# Side-chain swaps in a minibinder against cytidine deaminase

This site on cytidine deaminase, from Amniota, poses a problem of mixed chemistry. Nonpolar side chains lie between a helix and an exposed strand edge, ringed by glutamates, histidines and a lysine. A binder has to cover the greasy center while leaving the polar rim with partners or access to water. All structures and binding effects described here are computed, not measured.

Target sequence: MAQVQYDCSTGNHPNITNSTASPVEHEQIQLLLHVCKEAKKSAYCPYSRFPVGAALLTCDGKIFSGCNVENACYPLGICAERTAIQKAVSEGYVNFRAMAIASNTEEDFIVPCGACRQVMREFNRDWDIYMTKPDGTYIVKTLQELLPLSFGPEDLKKF

Starting binder, 77 residues: GKPNEYDLVKVDIDVEYEGEELEVNYLLIRRNPEDPDRFEVSLVDPDGDIYEMEISKDEAEKILIKAKVKNIKEILN

This is the structural model for those sequences.
């Protein structure tokens, strides 16, 4: 039944050579910014005191929020981006269109760490990542731009 | 929808908000996690401004019907 996962609205089935996804509209971006800022408030970050929120938009029109959840054993901490992805996957959604990320850092746009970029890469190279500041400004990059020459599921199929 | 997920719906309707009619291009809706009969709704106007309200299931249904949304039962159940 779900053997083919369509891109979010082009009608073209993406492949290794997938080139485009439908633009996320201004109003959708504002909602993603809103949701990730709200999600940040739930962060469990007693060690870093650096709360982060994420809002994940699926191709089906669902939004899943996430926040960082730290652990006294630091390597066990989970970033906001992965929290949002894990929620979506556990509900059966694996086709992602965009993600917005929010922090309290006024000087720089928040960027996902390398581990989170690899987790994102598992699902799609072409989804748009909105990296924000508290004032509502953002930069946008595709996952491919954030993690060039990446290793992904298609590389395993060579064997 | 479940309380841990939001539904993002493209619409082209006017919605009453605090006694005014708002032109709305998108709405974001989720079930209130503390009250399953209530829904949290964020309305977005063409300028990108966001207006929040909490409404009953019946009120949410009326908005979704007015917007001709096809998956109303999925969103509200």

In the starting model, binder Y6 and L8 form backbone hydrogen bonds with target I63 and G61. Binder L28, V44 and I50 gather around target L31, while binder K2, D7 and K10 form salt bridges with target E91, K62 and E25, respectively. Each design is made from the template, meaning the best design so far, and compared with it. All swaps are in the binder.

## 1. V44F

V44F is strongly disfavored by the calculation. The valine, on the binder's fourth strand, rests against target E27 and L31; with phenylalanine there, the binder cannot be placed reliably. The ring is probably too bulky for the space between the sheet and the target helix.

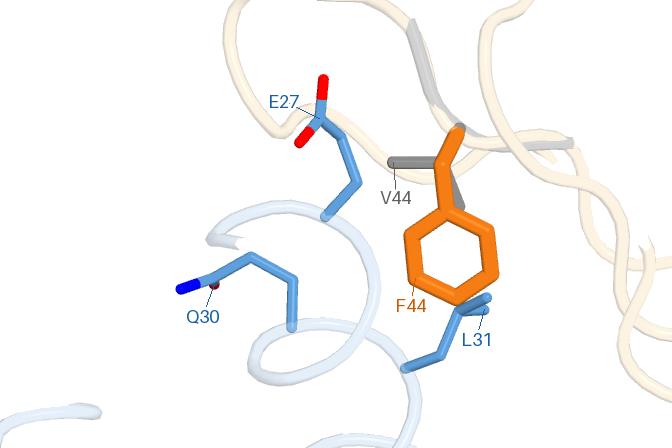
V44F overlaid on the template's pose, with the old side chain in gray, the new one in orange and target E27, Q30 and L31 in blue. In every panel, a dashed line is a polar contact in that particular model; the text follows the consensus of the predictions, so the two can differ.

## 2. E74L

The calculation strongly disfavors E74L. Binder E74, in the second helix, has no persistent contact with the target, yet the leucine variant yields no dependable complex. The contacts do not explain this result.

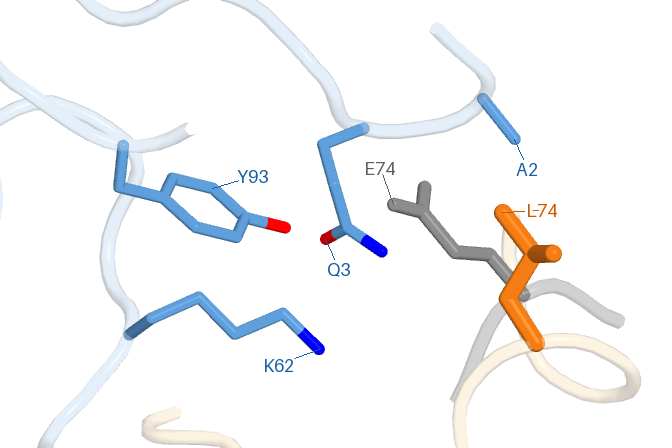
E74L, shown with target A2, Q3, K62 and Y93.

## 3. E52F

E52F is disfavored. On the binder's fifth strand, the glutamate lies against target H34 and hydrogen-bonds to it. Phenylalanine cannot make that bond, which may be why the variant's placement becomes uncertain.

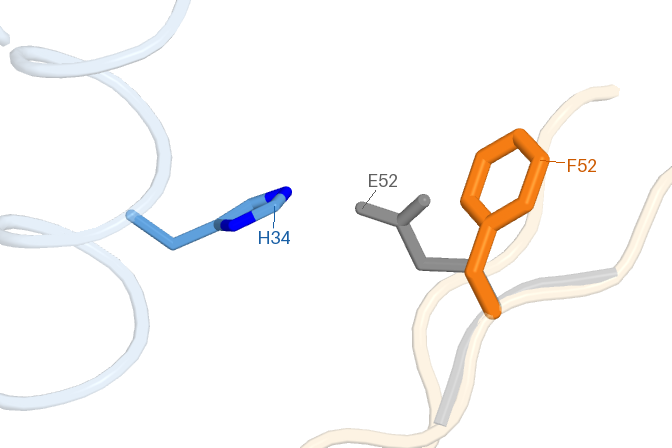
E52F beside target H34.

## 4. K2N + V44N

Together, K2N + V44N are heavily disfavored. In the template, binder K2 reaches from a loop to pair with target E91, and binder V44 meets target E27 and L31. The variant has no well-defined docking. One asparagine removes a positive charge and the other puts an amide beside a leucine, so either could be responsible.

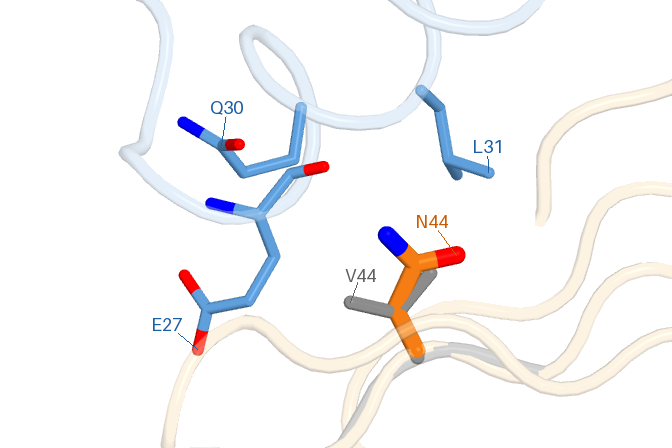
V44N overlaid on the template's pose, with target E27, Q30 and L31.

## 5. E52P

The calculation disfavors E52P, and the modelled complex becomes unreliable. Like phenylalanine, proline cannot replace the glutamate's hydrogen bond to target H34, which suggests a shared cause. It also lacks a backbone NH and may distort the strand.

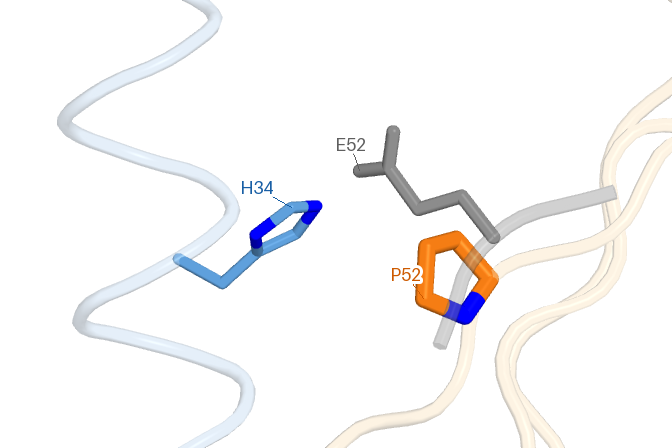
E52P beside target H34.

## 6. L28Y

L28Y is disfavored by a wide margin. The leucine, on the binder's third strand, contacts target L31 and I63 in the nonpolar center of the site. No trustworthy arrangement emerges with tyrosine, whose larger ring and hydroxyl plausibly fit this spot poorly.

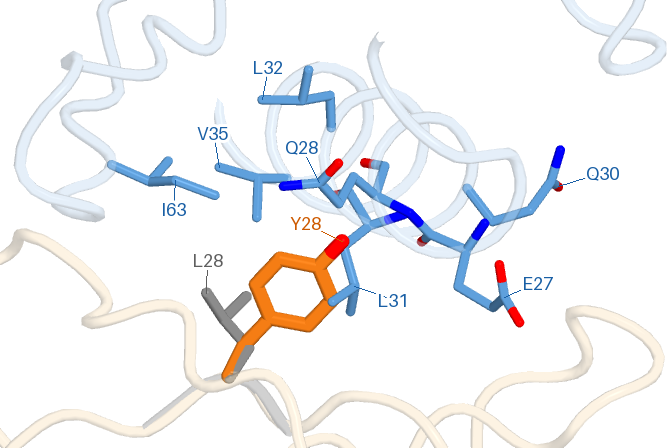
L28Y overlaid on the template's pose, among target residues including L31, V35 and I63.

## 7. Y26K + E74Y

The pair Y26K + E74Y is strongly disfavored. Binder Y26, on the third strand, hydrogen-bonds to target E25 and lies across target E25, E27 and Q28, whereas binder E74 has no steady partner. The variant's position is unresolved. Lysine complements the acidic patch in charge but lacks the ring's broad surface. Because a swap at position 74 was costly alone, however, Y26K cannot be singled out.

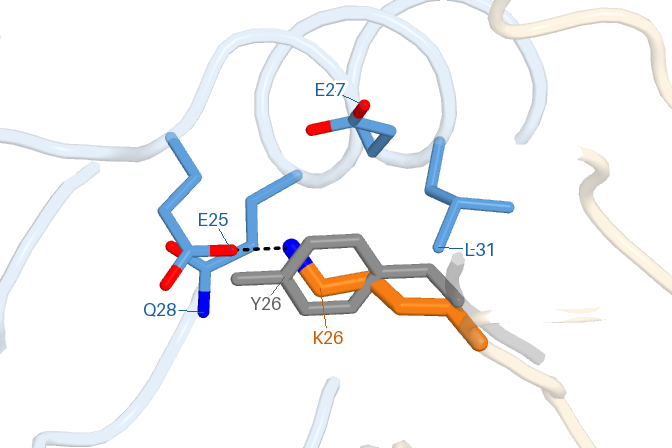
Y26K with target E25, E27, Q28 and L31.

## 8. D7Y + L28F

The calculation heavily disfavors D7Y + L28F. Binder D7, on the first strand, is salt-bridged to target K62, and binder L28 sits against target L31 and I63. With both made aromatic, no clear binding mode remains. Crowding at position 28 would agree with L28Y, although the lost charge pair may contribute.

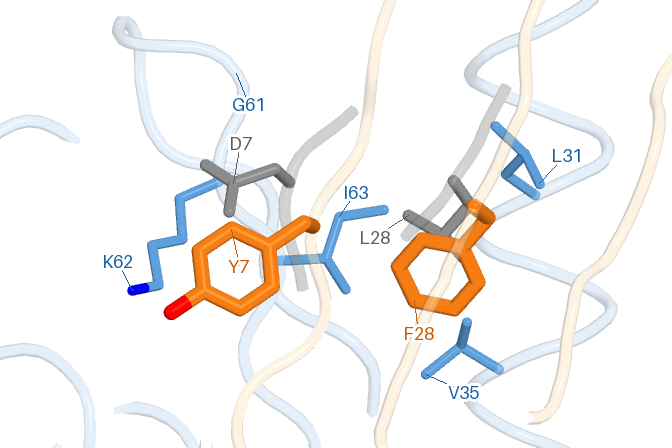
D7Y + L28F with target L31, V35, G61, K62 and I63.

## 9. K10H + G48T

K10H + G48T is strongly disfavored. Binder K10, on the first strand, pairs with target E25, while binder G48, on the fifth, only grazes target H26 and Q30. The variant cannot be docked with confidence. A shorter, mostly neutral histidine may forfeit the salt bridge, and branched threonine may strain a backbone suited to glycine; these effects are not separated.

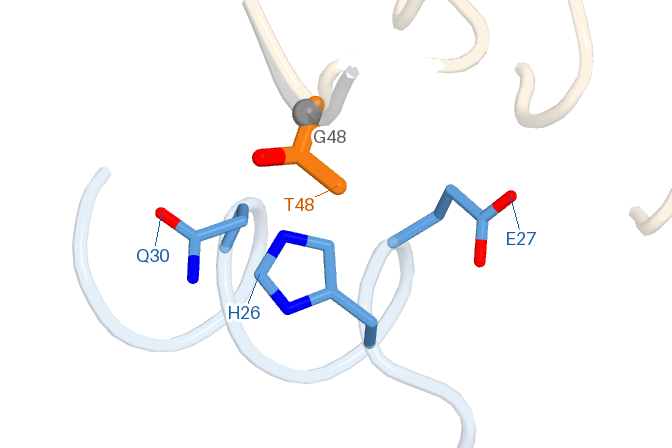
G48T overlaid on the template's pose, with target H26, E27 and Q30.

## 10. G48S

G48S is neither favored nor disfavored. Serine brushes target H26 and Q30 as glycine does, adding only a faint contact with target E27. A small polar side chain appears to be tolerated at this edge, and the starting design remains the template.

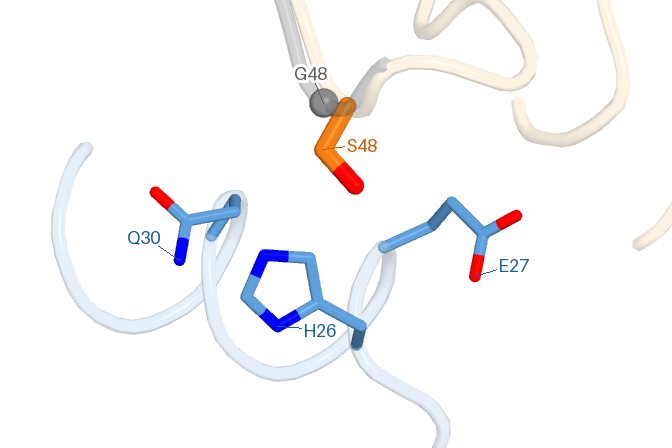
G48S near target H26, E27 and Q30.

## 11. D45E

The calculation is essentially indifferent to D45E. This fourth-strand residue keeps its negative charge and, despite the extra methylene, still has only a glancing contact with target E27. The swap is not retained.

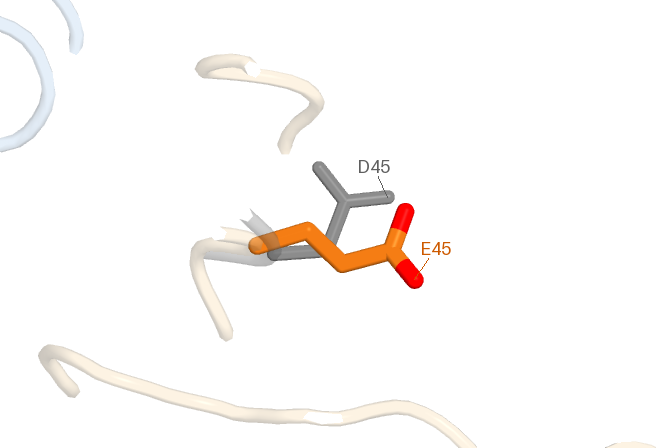
D45E, with no target residue close enough to be drawn.

## 12. V44A

V44A is strongly favored by the calculation, and this design becomes the template. Alanine keeps the valine's contacts with target E27 and L31. Elsewhere, binder D47 gains a backbone hydrogen bond to target H26, binder L8 loses contact with target L31, and binder E52 comes near the like-charged target E38.

A methyl group may let the sheet settle more comfortably against the helix, outweighing those apparent costs. A preference for a small nonpolar residue would also fit the results with phenylalanine and, less directly, asparagine.

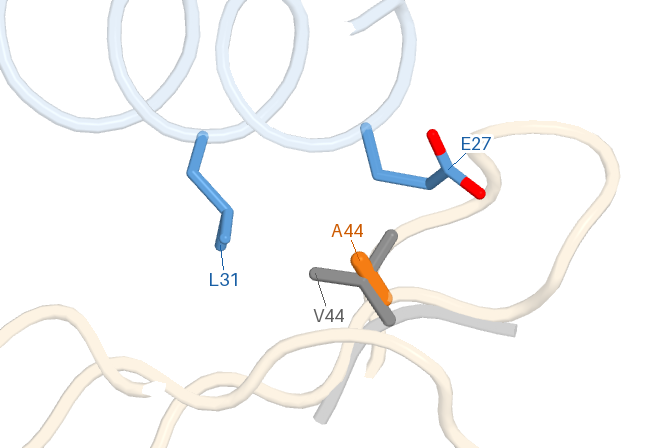
V44A against target E27 and L31.

## 13. D7Y + E52S

On the new template, D7Y + E52S is strongly disfavored. Binder Y7 stays against target K62, with a hydrogen bond replacing the salt bridge, and binder E74 now pairs with that lysine. Binder S52 scarcely reaches target H34 and loses the glutamate's hydrogen bond. Binder K2, E5 and L28 also lose their packing against target E91, F64 and I63, respectively. A cost from releasing the histidine would match the other swaps at position 52, but it is not isolated here.

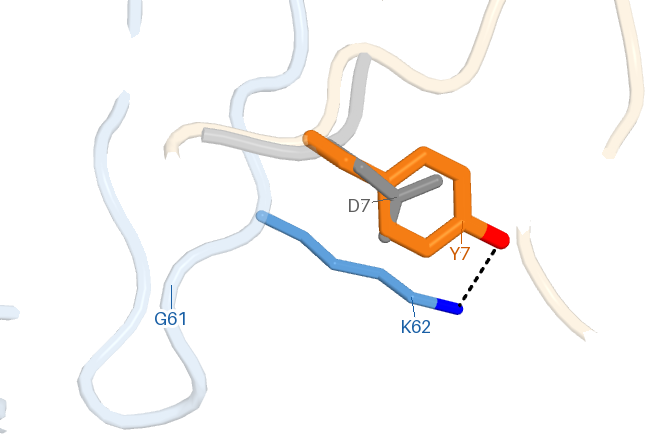
D7Y with target G61 and K62.

## 14. E5M + D7Y

The calculation favors E5M + D7Y, and both swaps join V44A in the template. Beforehand, binder E5, on the first strand, touches target F64 but sits near the like charge of target E91. Methionine instead lies against target K62, F64 and Y93. Binder Y7 keeps contact with target K62 without the salt bridge.

Binder N4 gains a hydrogen bond to target E91, binder K10 forms a backbone hydrogen bond with target A2, and binder L8 trades target I63 for V4. Replacing a repelled carboxylate with a flexible nonpolar chain beside aromatic rings is a plausible benefit, though the gain belongs to the pair.

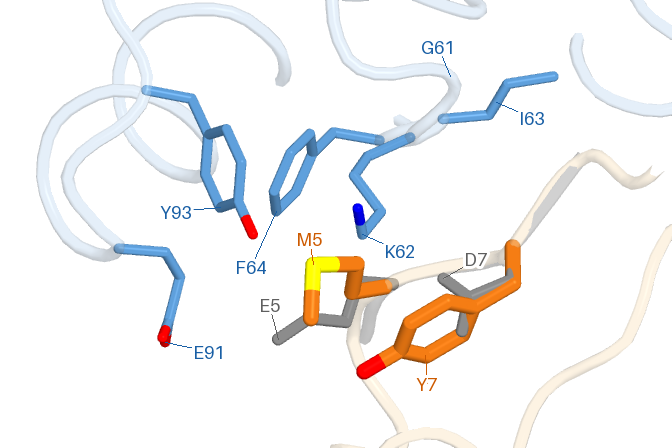
E5M + D7Y among target residues including K62, F64, E91 and Y93.

## 15. M5E + E52P

M5E + E52P is disfavored by a large margin. The swaps remove the methionine lying against target K62, F64 and Y93 and the glutamate bonded to target H34, and no reliable complex results. Proline was already unfavorable alone, and returning an acid to the vicinity of target E91 may add to the cost.

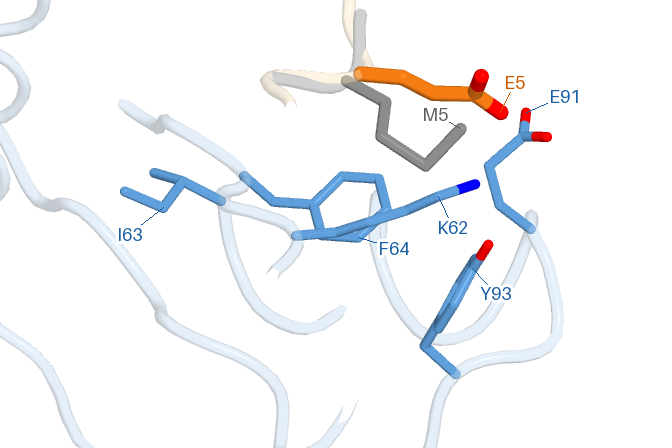
M5E with target K62, I63, F64, E91 and Y93.

## 16. L8F + L28M

The calculation strongly disfavors L8F + L28M. Binder L8 touches target V4 and Q28 while its backbone bonds to target G61, and binder L28 covers target L31 and I63. Both replacements are hydrophobic, yet the binder's placement becomes uncertain. Side-chain shape therefore seems to matter at one or both positions.

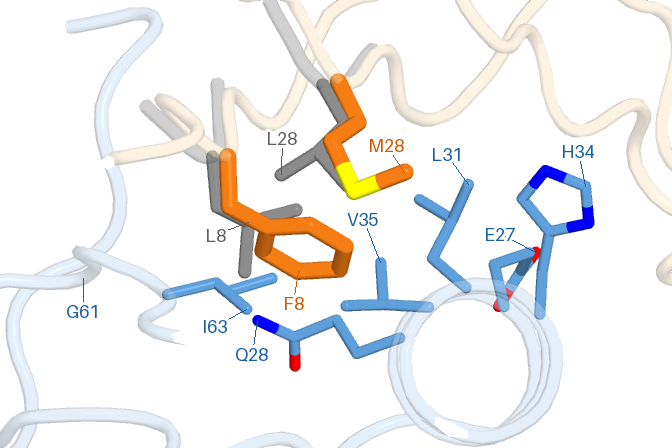
L8F + L28M among target residues including Q28, L31, G61 and I63.

## 17. L43A

L43A comes out about even with the template and is not carried forward. Neither residue has a lasting contact with the target. Side chains alternate faces along a strand, so binder position 43 probably points away from the surface that position 44 meets.

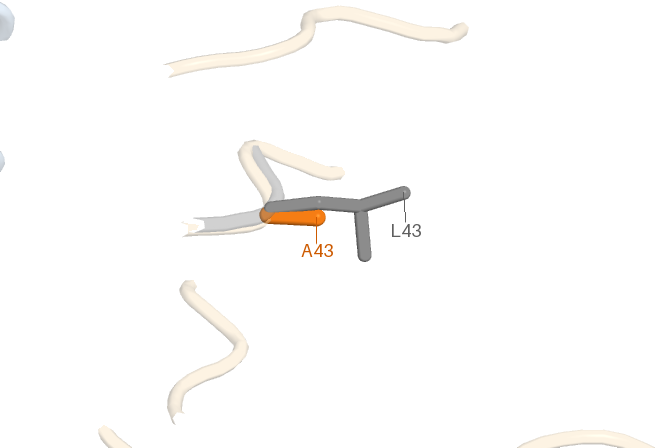
L43A, with no target residue near enough to be shown.

## 18. N25T

N25T is favored by the calculation and is kept. On the binder's third strand, asparagine both presses against target E27 and hydrogen-bonds to it; threonine retains only the bond. The contacts alone do not explain the gain, although threonine's preference for β-strands may help.

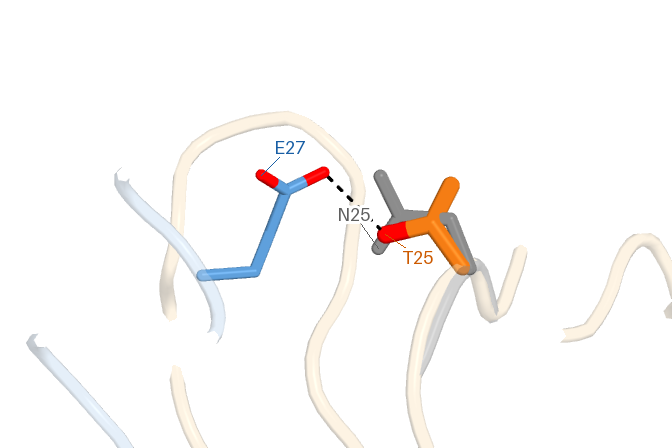
N25T beside target E27.

## The resulting design

The best design overall carries E5M + D7Y + N25T + V44A. The calculation strongly favors it over the starting binder, and its interface is predicted with confidence.

Final sequence: GKPNMYYLVKVDIDVEYEGEELEVTYLLIRRNPEDPDRFEVSLADPDGDIYEMEISKDEAEKILIKAKVKNIKEILN

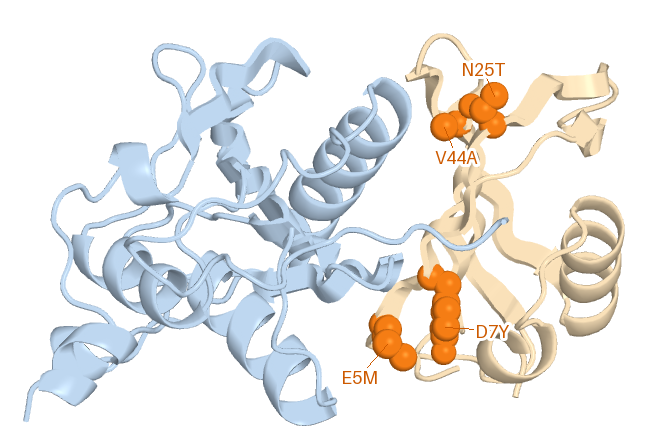
The whole final complex, with the target in pale blue, the binder in pale orange and side chains that differ from the start as orange spheres.

## What this target wants from a binder

The predictions favor a sheet that joins the target through backbone hydrogen bonds, from binder Y6, L8 and K10 to target I63, G61 and A2. They also favor a closely fitted nonpolar center, with binder L28, A44 and I50 around target L31. The clearest single preference is for small alanine at position 44.

At the rim, the favored design sets binder M5 against target F64 and Y93, together with binder Y7 against target K62. Binder T25, Y26 and E52 hydrogen-bond to target E27, E25 and H34, respectively, while binder K2 and K10 supply positive charge to target E91 and E25.

The predictions argue against aromatic bulk at binder positions 28 and 44, and against replacing binder E52 with residues that lose its hydrogen bond, despite the nearby target E38. They also favor keeping binder E74, even though it has no steady contact in the final interface.